Client: Which surface does the binder cover on my target, the omega subunit of bacterial RNA polymerase? The binder has 91 residues.

Target sequence: MAMELKKLDYPELETLYKKTGGKYRLTVLLQRRVNELVRGAPKLIAGEQSKDFIGIALEELKQGKISLAEDNQTVVKS

Starting binder: DNSSDELVDIMLEALISKPFDSADEFEDVLKIVKDALDKIDVDPKEIKDVAIDFVEIMLSLIEYQMKKSKDPKKLKKIQKKFEKILKKLKR

Co-folded model of the target and the binder:
């Protein structure tokens, strides 16, 4: 059985839950950032990536380039 | 809550394991979503909102792939099925 490499492993995912303040906030952040990227927003990470918008958004969060505001709605860029 | 964690885990696993370069992957996720919604009670608001977020991610990715596809008919059919699920969730 061939297995594809995952974008993140479970310990990395757990770190992102903590970084966002919970699973709900992670799903909101992902939804909004992926929508921005699909609509042409520039990537905040360097390098040539596949056109995997989910992977891009997750890497942006991992690097601290995006977060969710206290309103639980707004993507904050830094 | 175990149901909220279970739904998030199922949906994030699907998102991180697939490249979404073809209609087949969207159809695989459609099956995963349908199976999850049959098992998991989404009446609680927190769980419902997670399901909505996931379906909206899928619709954004489908929209992108439809713009790139030479033959978007299969993607359009899948899009309509996700839109139907979204309407049910937002009722």
């Amino acid at each position: 059985m061939a297995m594809e490499l995952k974008k993140l492993d479970y310990p990395e995912l757990e770190t992102l839950y903590k970084k966002t303040g919970g699973k709900y906030r992670l799903t909101v952040l992902l939804q909004r950032r992926v929508n921005e990227l699909v609509r042409g927003a520039p990537k905040l990470i360097a390098g040539e990536q596949s056109k995997d918008f989910i992977g891009i958004a997750l890497e942006e969060l991992k690097q601290g380039k995006i977060s969710l505001a206290e309103d639980n709605q707004t993507v904050v860029k830094s | 809550d175990n149901s909220s964690d279970e739904l998030v885990d199922i949906m994030l696993e699907a998102l991180i394991s697939k490249p979404f370069d073809s209609a087949d992957e969207f159809e695989d996720v459609l099956k995963i979503v349908k199976d999850a919604l049959d098992k998991i009670d989404v009446d609680p608001k927190e769980i419902k909102d997670v399901a909505i977020d996931f379906v909206e991610i899928m619709l954004s990715l489908i929209e992108y792939q439809m713009k790139k596809s030479k033959d978007p008919k299969k993607l359009k059919k899948i899009q309509k099925k996700f839109e139907k699920i979204l309407k049910k969730l937002k009722r």

Consultant: A mostly helical face. The binder's first helix lies by the target's Leu13, Tyr17 and Lys23, while its third runs from the target's Tyr24 past Gln31 to Val38, Phe53 and Ile54. All structures and effects here come from computed predictions, not measurements.

Client: Does mutating the binder's leucine 15 to methionine push affinity up or down?

Consultant: Up, in the prediction. This first-helix residue still touches target Ile54 but loses a backbone hydrogen bond to target Lys7. The binder shifts, bringing its Ile16 against target Leu8 and Leu58, so flexible methionine may allow a better fit. This becomes the best design so far.

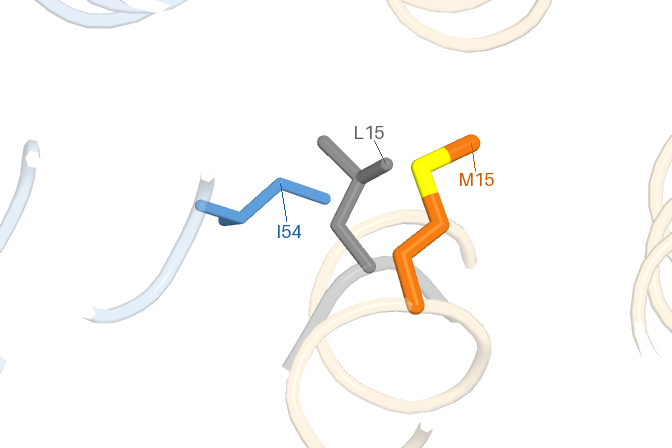
Leucine 15 to methionine beside target Ile54, with the old side chain gray, the new one orange and target residues blue. Here and below, any dashes link polar atoms that lie close in one sampled model; the text follows the consensus of the predictions, so the two can differ.

Client: Add valine 50 to phenylalanine and serine 60 to leucine. Which binds more tightly, this mutant or the best design so far?

Consultant: The mutant, by a large predicted margin. On the third helix, Phe50 keeps valine's contacts with target Tyr24 and Thr27. Leu60 trades a hydrogen bond to target Asn35 for packing against it and Val34. Both may bury more nonpolar surface, but the pose shifts too, and neither can take sole credit. Both carry forward, along with Met15.

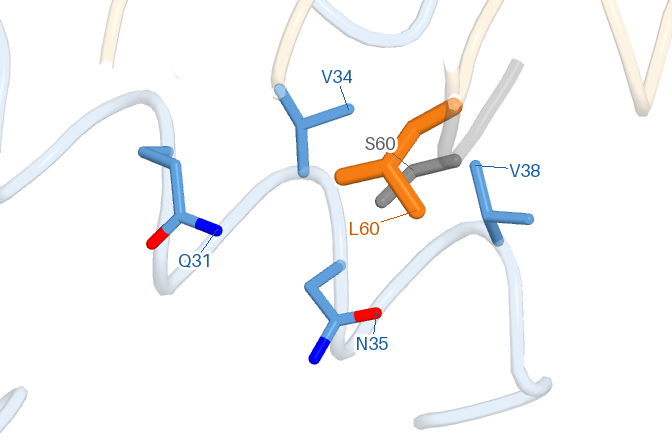
Serine 60 to leucine, with target Gln31, Val34, Asn35 and Val38.

Client: Is it correct that glutamate 56 to arginine with leucine 61 to aspartate outperforms that design?

Consultant: No, it is predicted to do far worse, with no reliable placement on the target. Glu56 hydrogen-bonded to target Gln31, and Leu61 rested on target Phe53 and Ile54. A charge on that hydrophobic patch is a plausible cause, though this pair cannot establish it.

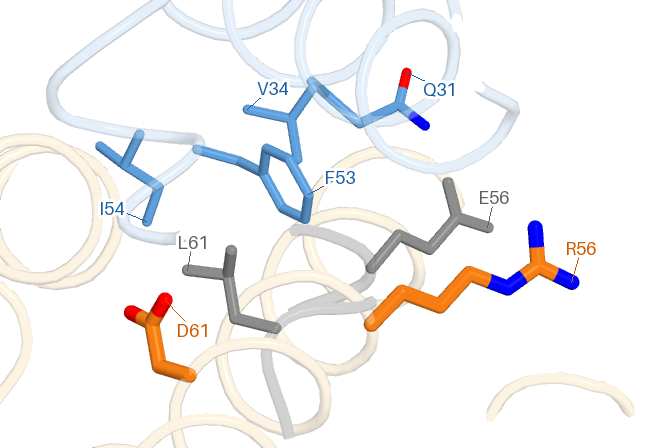
Leucine 61 to aspartate and glutamate 56 to arginine, with target Gln31, Val34, Phe53 and Ile54.

Client: Does isoleucine 47 to tryptophan with tyrosine 64 to serine strengthen the hold?

Consultant: No, predicted binding is much weaker. Trp47 still meets target Tyr24, but Ser64 only grazes target Phe53, where tyrosine covered both Phe53 and Val38. The lost ring may matter, as may tryptophan's bulk, and the binder shifts.

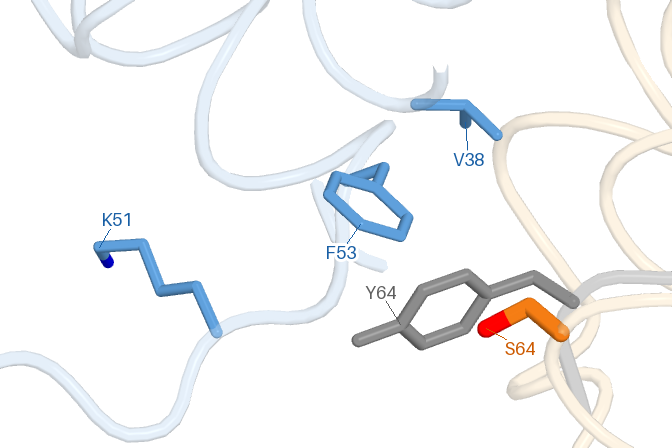
Tyrosine 64 to serine, with target Val38, Lys51 and Phe53.

Client: Which way does lysine 68 to glutamate move affinity?

Consultant: Neither way, the prediction suggests. Neither side chain makes lasting contact with the target, which probably explains why reversing the charge matters so little. Lys68 stays.

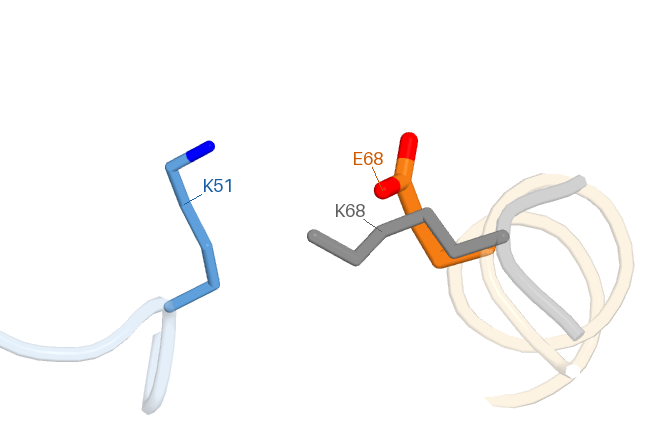
Lysine 68 to glutamate near target Lys51.

Client: Which binds more tightly, leucine 61 to arginine or the best design so far?

Consultant: The best design so far, by a wide computed margin. Arginine forms a salt bridge with target Asp52 and still touches Ile54, but leaves Phe53. The ion pair apparently cannot replace hydrophobic packing.

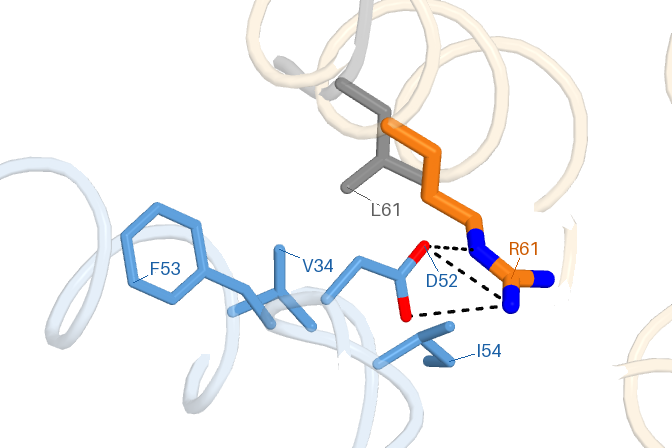
Leucine 61 to arginine, with target Val34, Asp52, Phe53 and Ile54.

Client: Would I be right that leucine 12 to aspartate comes out ahead?

Consultant: No, it falls far behind in the prediction, and no dependable pose emerges. Leu12 nestles among target Leu13, Tyr17 and Lys23, where burying a short, charged side chain is probably costly.

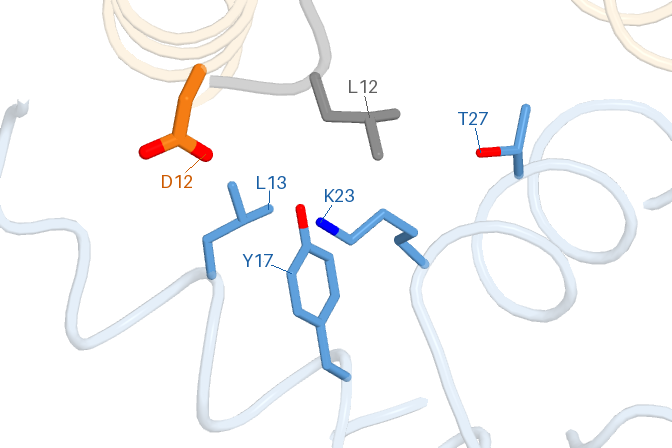
Leucine 12 to aspartate, overlaid on the earlier design's pose, with target Leu13, Tyr17, Lys23 and Thr27.

Client: Does isoleucine 57 to phenylalanine tighten the grip?

Consultant: No, predicted binding weakens. Isoleucine sits against target Leu30 and Gln31; the ring keeps Gln31 but swaps Leu30 for Val34 and Ile54. The binder moves and its Asp5 loses its bonds to target Lys23, suggesting the ring fits this space poorly.

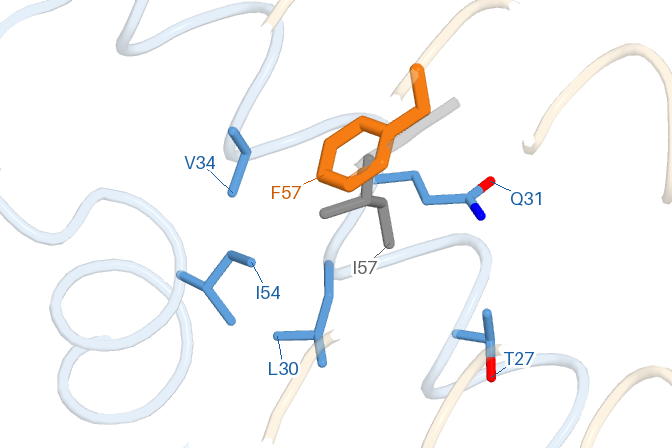
Isoleucine 57 to phenylalanine, with target Thr27, Leu30, Gln31, Val34 and Ile54.

Client: And glutamate 13 to tyrosine together with isoleucine 57 to phenylalanine: up or down?

Consultant: Sharply down, as modelled. Phe57 behaves as before, while the binder's Tyr13 loses glutamate's contact with target Tyr10 and finds no steady partner. Since Phe57 alone costs less, tyrosine probably adds to the loss.

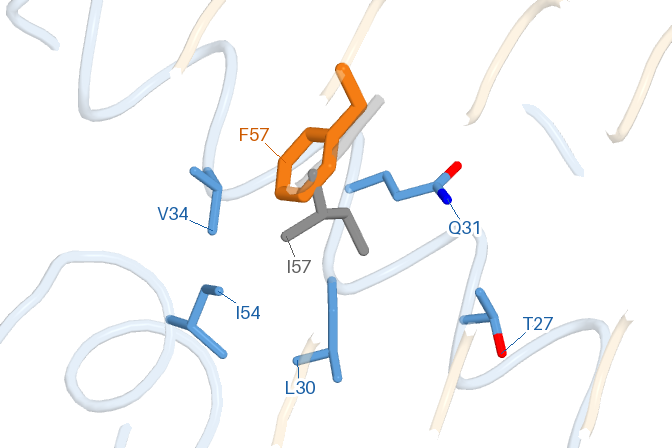
Isoleucine 57 to phenylalanine in the double mutant, with target Thr27, Leu30, Gln31, Val34 and Ile54.

Client: How does glutamate 46 to tryptophan compare with the best design so far?

Consultant: Its predicted binding is far weaker. Both side chains lie against target Tyr24, so the local contacts don't explain it. Farther away, the binder's first helix loses packing on target Tyr10, Leu13 and Tyr17.

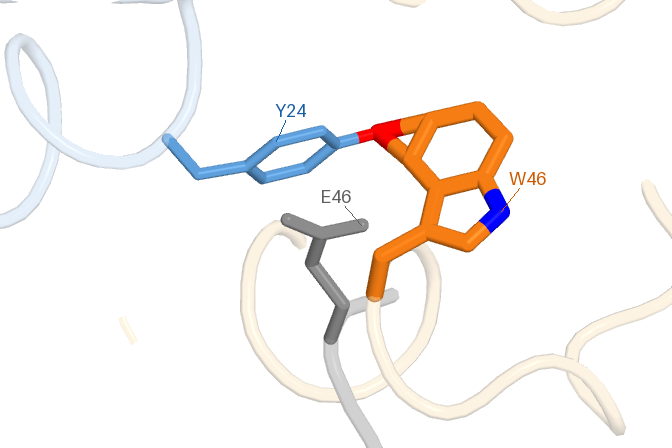
Glutamate 46 to tryptophan beside target Tyr24.

Client: Is glutamate 6 to leucine with isoleucine 57 to proline an improvement?

Consultant: No, it is expected to bind much less well. Glu6 had no regular partner, and leucine merely brushes target Leu5 and Leu8. Pro57 keeps target Gln31 but loses Leu30. Proline also tends to disrupt helices, making it the likelier cause, though the two aren't separated.

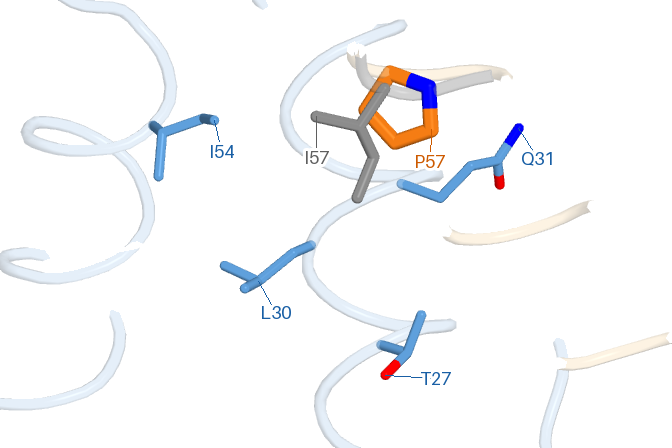
Isoleucine 57 to proline, with target Thr27, Leu30, Gln31 and Ile54.

Client: Does leucine 60 to glutamine strengthen binding?

Consultant: No, predicted binding stays roughly level. Glutamine gives up target Val34 but still lies against Asn35 and hydrogen-bonds to its backbone, perhaps an even trade. Leu60 stays.

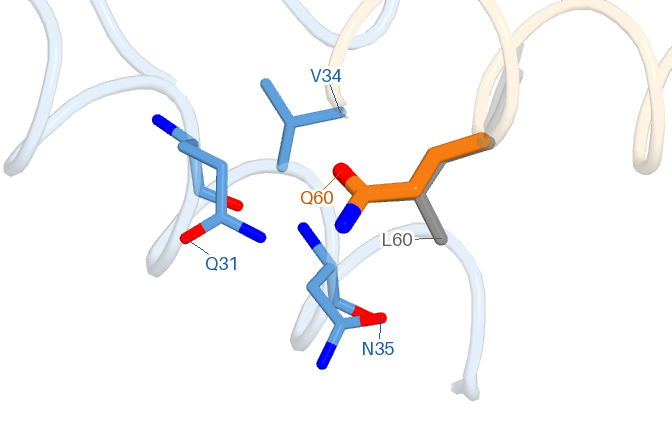
Leucine 60 to glutamine, with target Gln31, Val34 and Asn35.

Client: Does methionine 15 to isoleucine raise or lower affinity?

Consultant: Neither, by the prediction. Both are hydrophobic and touch target Ile54, so they seem to do the same job. Met15 remains.

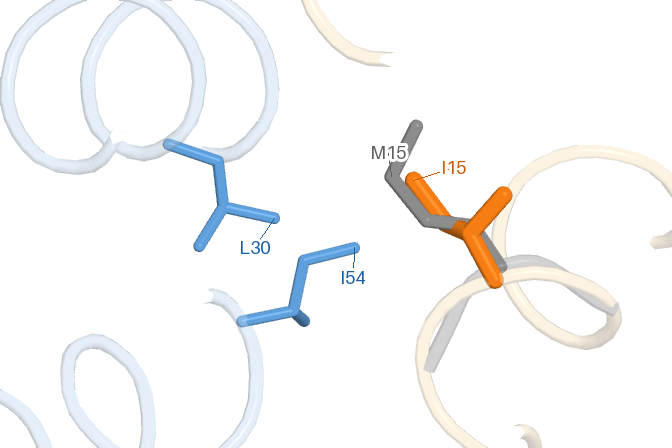
Methionine 15 to isoleucine, with target Leu30 and Ile54.

Client: Which holds on better, glutamate 56 to lysine or the best design so far?

Consultant: They look equivalent as computed. Lysine replaces the hydrogen bond to target Gln31 with packing against it. Glu56 stays, but this tolerance of positive charge points toward Asp61 as the trouble in the earlier Arg56 pair.

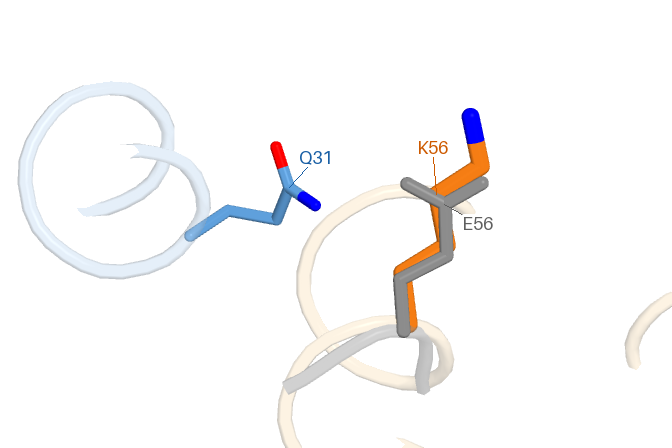
Glutamate 56 to lysine beside target Gln31.

Client: Is it fair to say leucine 12 to phenylalanine with phenylalanine 50 to tyrosine does better?

Consultant: No, the predicted result is far worse. Phe12 keeps target Leu13 and Tyr17 but leaves Lys23 for Leu26 and Leu30, and the binder's Asp5 loses its bonds to that lysine. Tyr50 retains target Tyr24 and Thr27. Either the larger residue 12 or the added hydroxyl could be responsible.

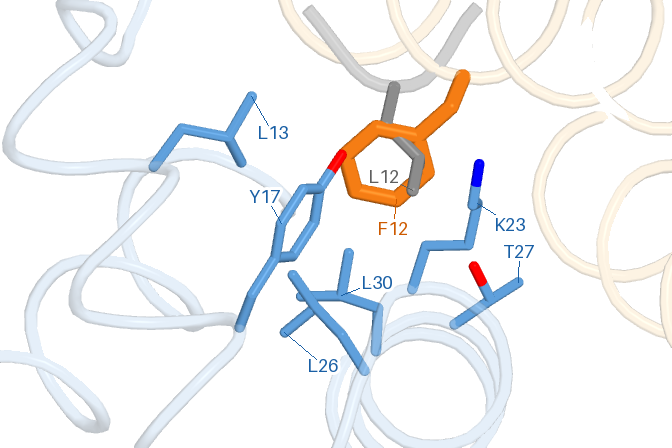
Leucine 12 to phenylalanine, with target Leu13, Tyr17, Lys23, Leu26, Thr27 and Leu30.

Client: Does methionine 15 to isoleucine with proline 19 to aspartate firm up binding?

Consultant: No, predicted binding drops steeply. Ile15 now only skims target Lys7 and Ile54. In the binder's loop, Pro19 lightly touched target Asp52; aspartate pairs with target Lys7 but puts a like charge near Asp52. Ile15 alone was neutral, which implicates Asp19, perhaps through repulsion or lost loop rigidity.

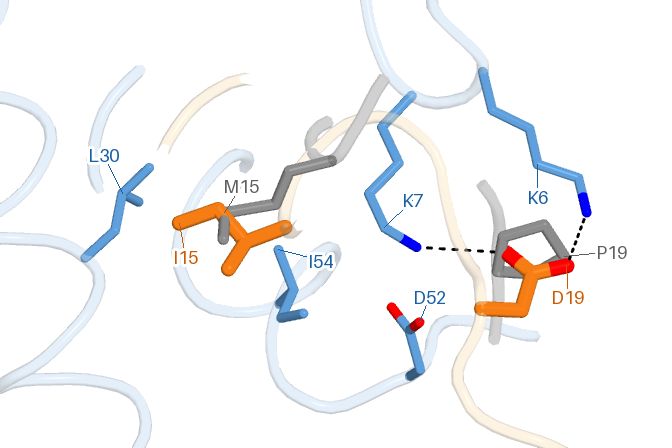
Proline 19 to aspartate and methionine 15 to isoleucine, with target Lys6, Lys7, Leu30, Asp52 and Ile54.

Client: Where does glutamate 13 to arginine take affinity?

Consultant: Down, in the model. Glutamate rested on target Tyr10, whereas arginine hardly reaches it or Leu8. The binder's Leu12 and Ile16 also lose target Leu13. As with tyrosine here, looser first-helix packing may be the cost.

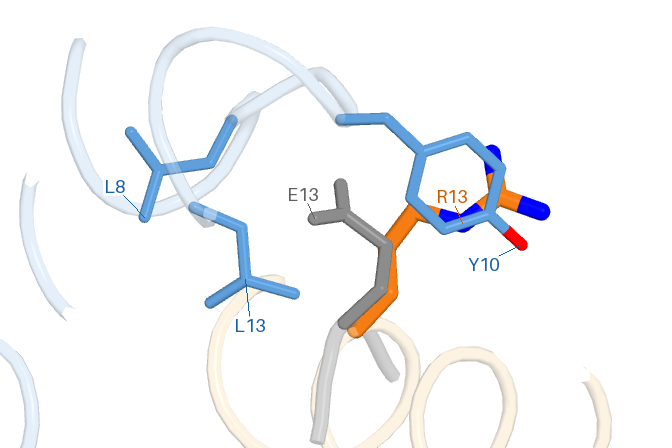
Glutamate 13 to arginine, with target Leu8, Tyr10 and Leu13.

Client: Which is tighter, glutamate 56 to leucine or the best design so far?

Consultant: Neither; the predictions are similar. Like lysine, leucine leans on target Gln31 without the hydrogen bond, so that bond seems dispensable. Glu56 is retained.

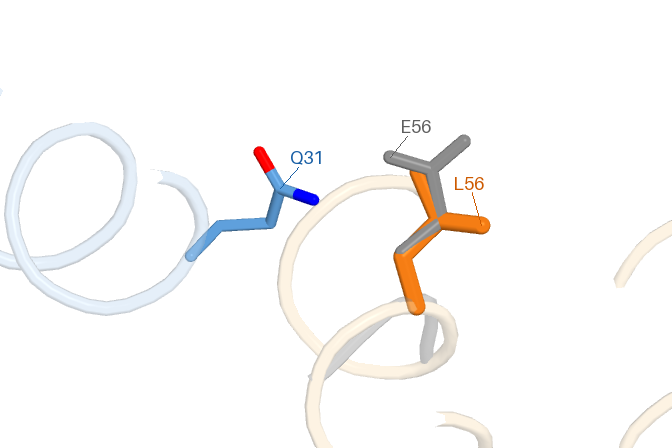
Glutamate 56 to leucine beside target Gln31.

Client: Does leucine 61 to isoleucine outperform the best design so far?

Consultant: No, predicted performance is on par. Isoleucine keeps target Phe53 and Ile54 and adds Val34. Unlike aspartate or arginine, it preserves the hydrophobic character this patch seems to need. Leu61 stays.

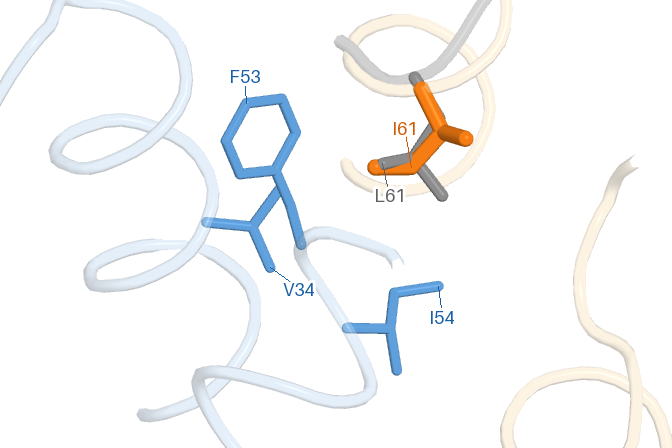
Leucine 61 to isoleucine, with target Val34, Phe53 and Ile54.

Client: So which design is best overall?

Consultant: The one carrying leucine 15 to methionine, valine 50 to phenylalanine and serine 60 to leucine. It is predicted to bind far better than the starting design, with a confidently modelled interface.

Final binder: DNSSDELVDIMLEAMISKPFDSADEFEDVLKIVKDALDKIDVDPKEIKDFAIDFVEIMLLLIEYQMKKSKDPKKLKKIQKKFEKILKKLKR

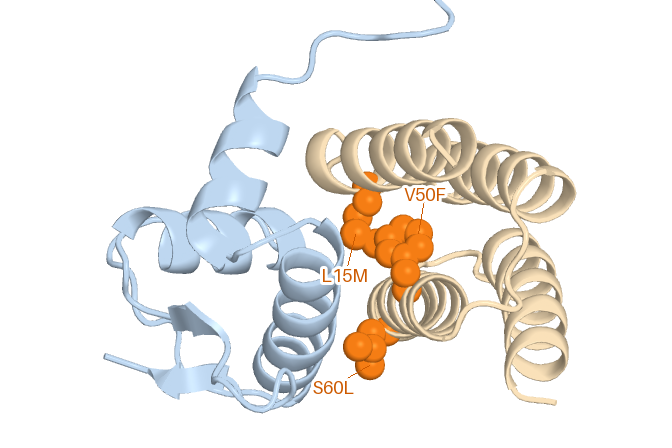
The whole final complex, with the target pale blue, the binder pale orange and side chains that differ from the start as orange spheres.

Client: What does this target want from a binder?

Consultant: The predictions favor aliphatic side chains at the binder's core contacts: Leu12 against target Leu13 and Tyr17, Ile57 against target Leu30, leucine or isoleucine at 61 against target Phe53 and Ile54, and methionine or isoleucine at 15, also against Ile54. They favor keeping the binder's Phe50 by target Tyr24 and Tyr64 by target Val38 and Phe53, though neither is tested alone.

On the binder's first helix, Glu13 is preferred beside target Tyr10, and Asp5 and Asp9 pair with target Lys23. Binder position 60 accepts leucine or glutamine, while 56 and 68 tolerate charge reversal.

The predictions disfavor aspartate at binder position 12, charge at 61, phenylalanine at 57 and tryptophan at 46, and probably proline at 57 and aspartate at 19. An added salt bridge or a bigger ring is not expected to make up for disturbed packing.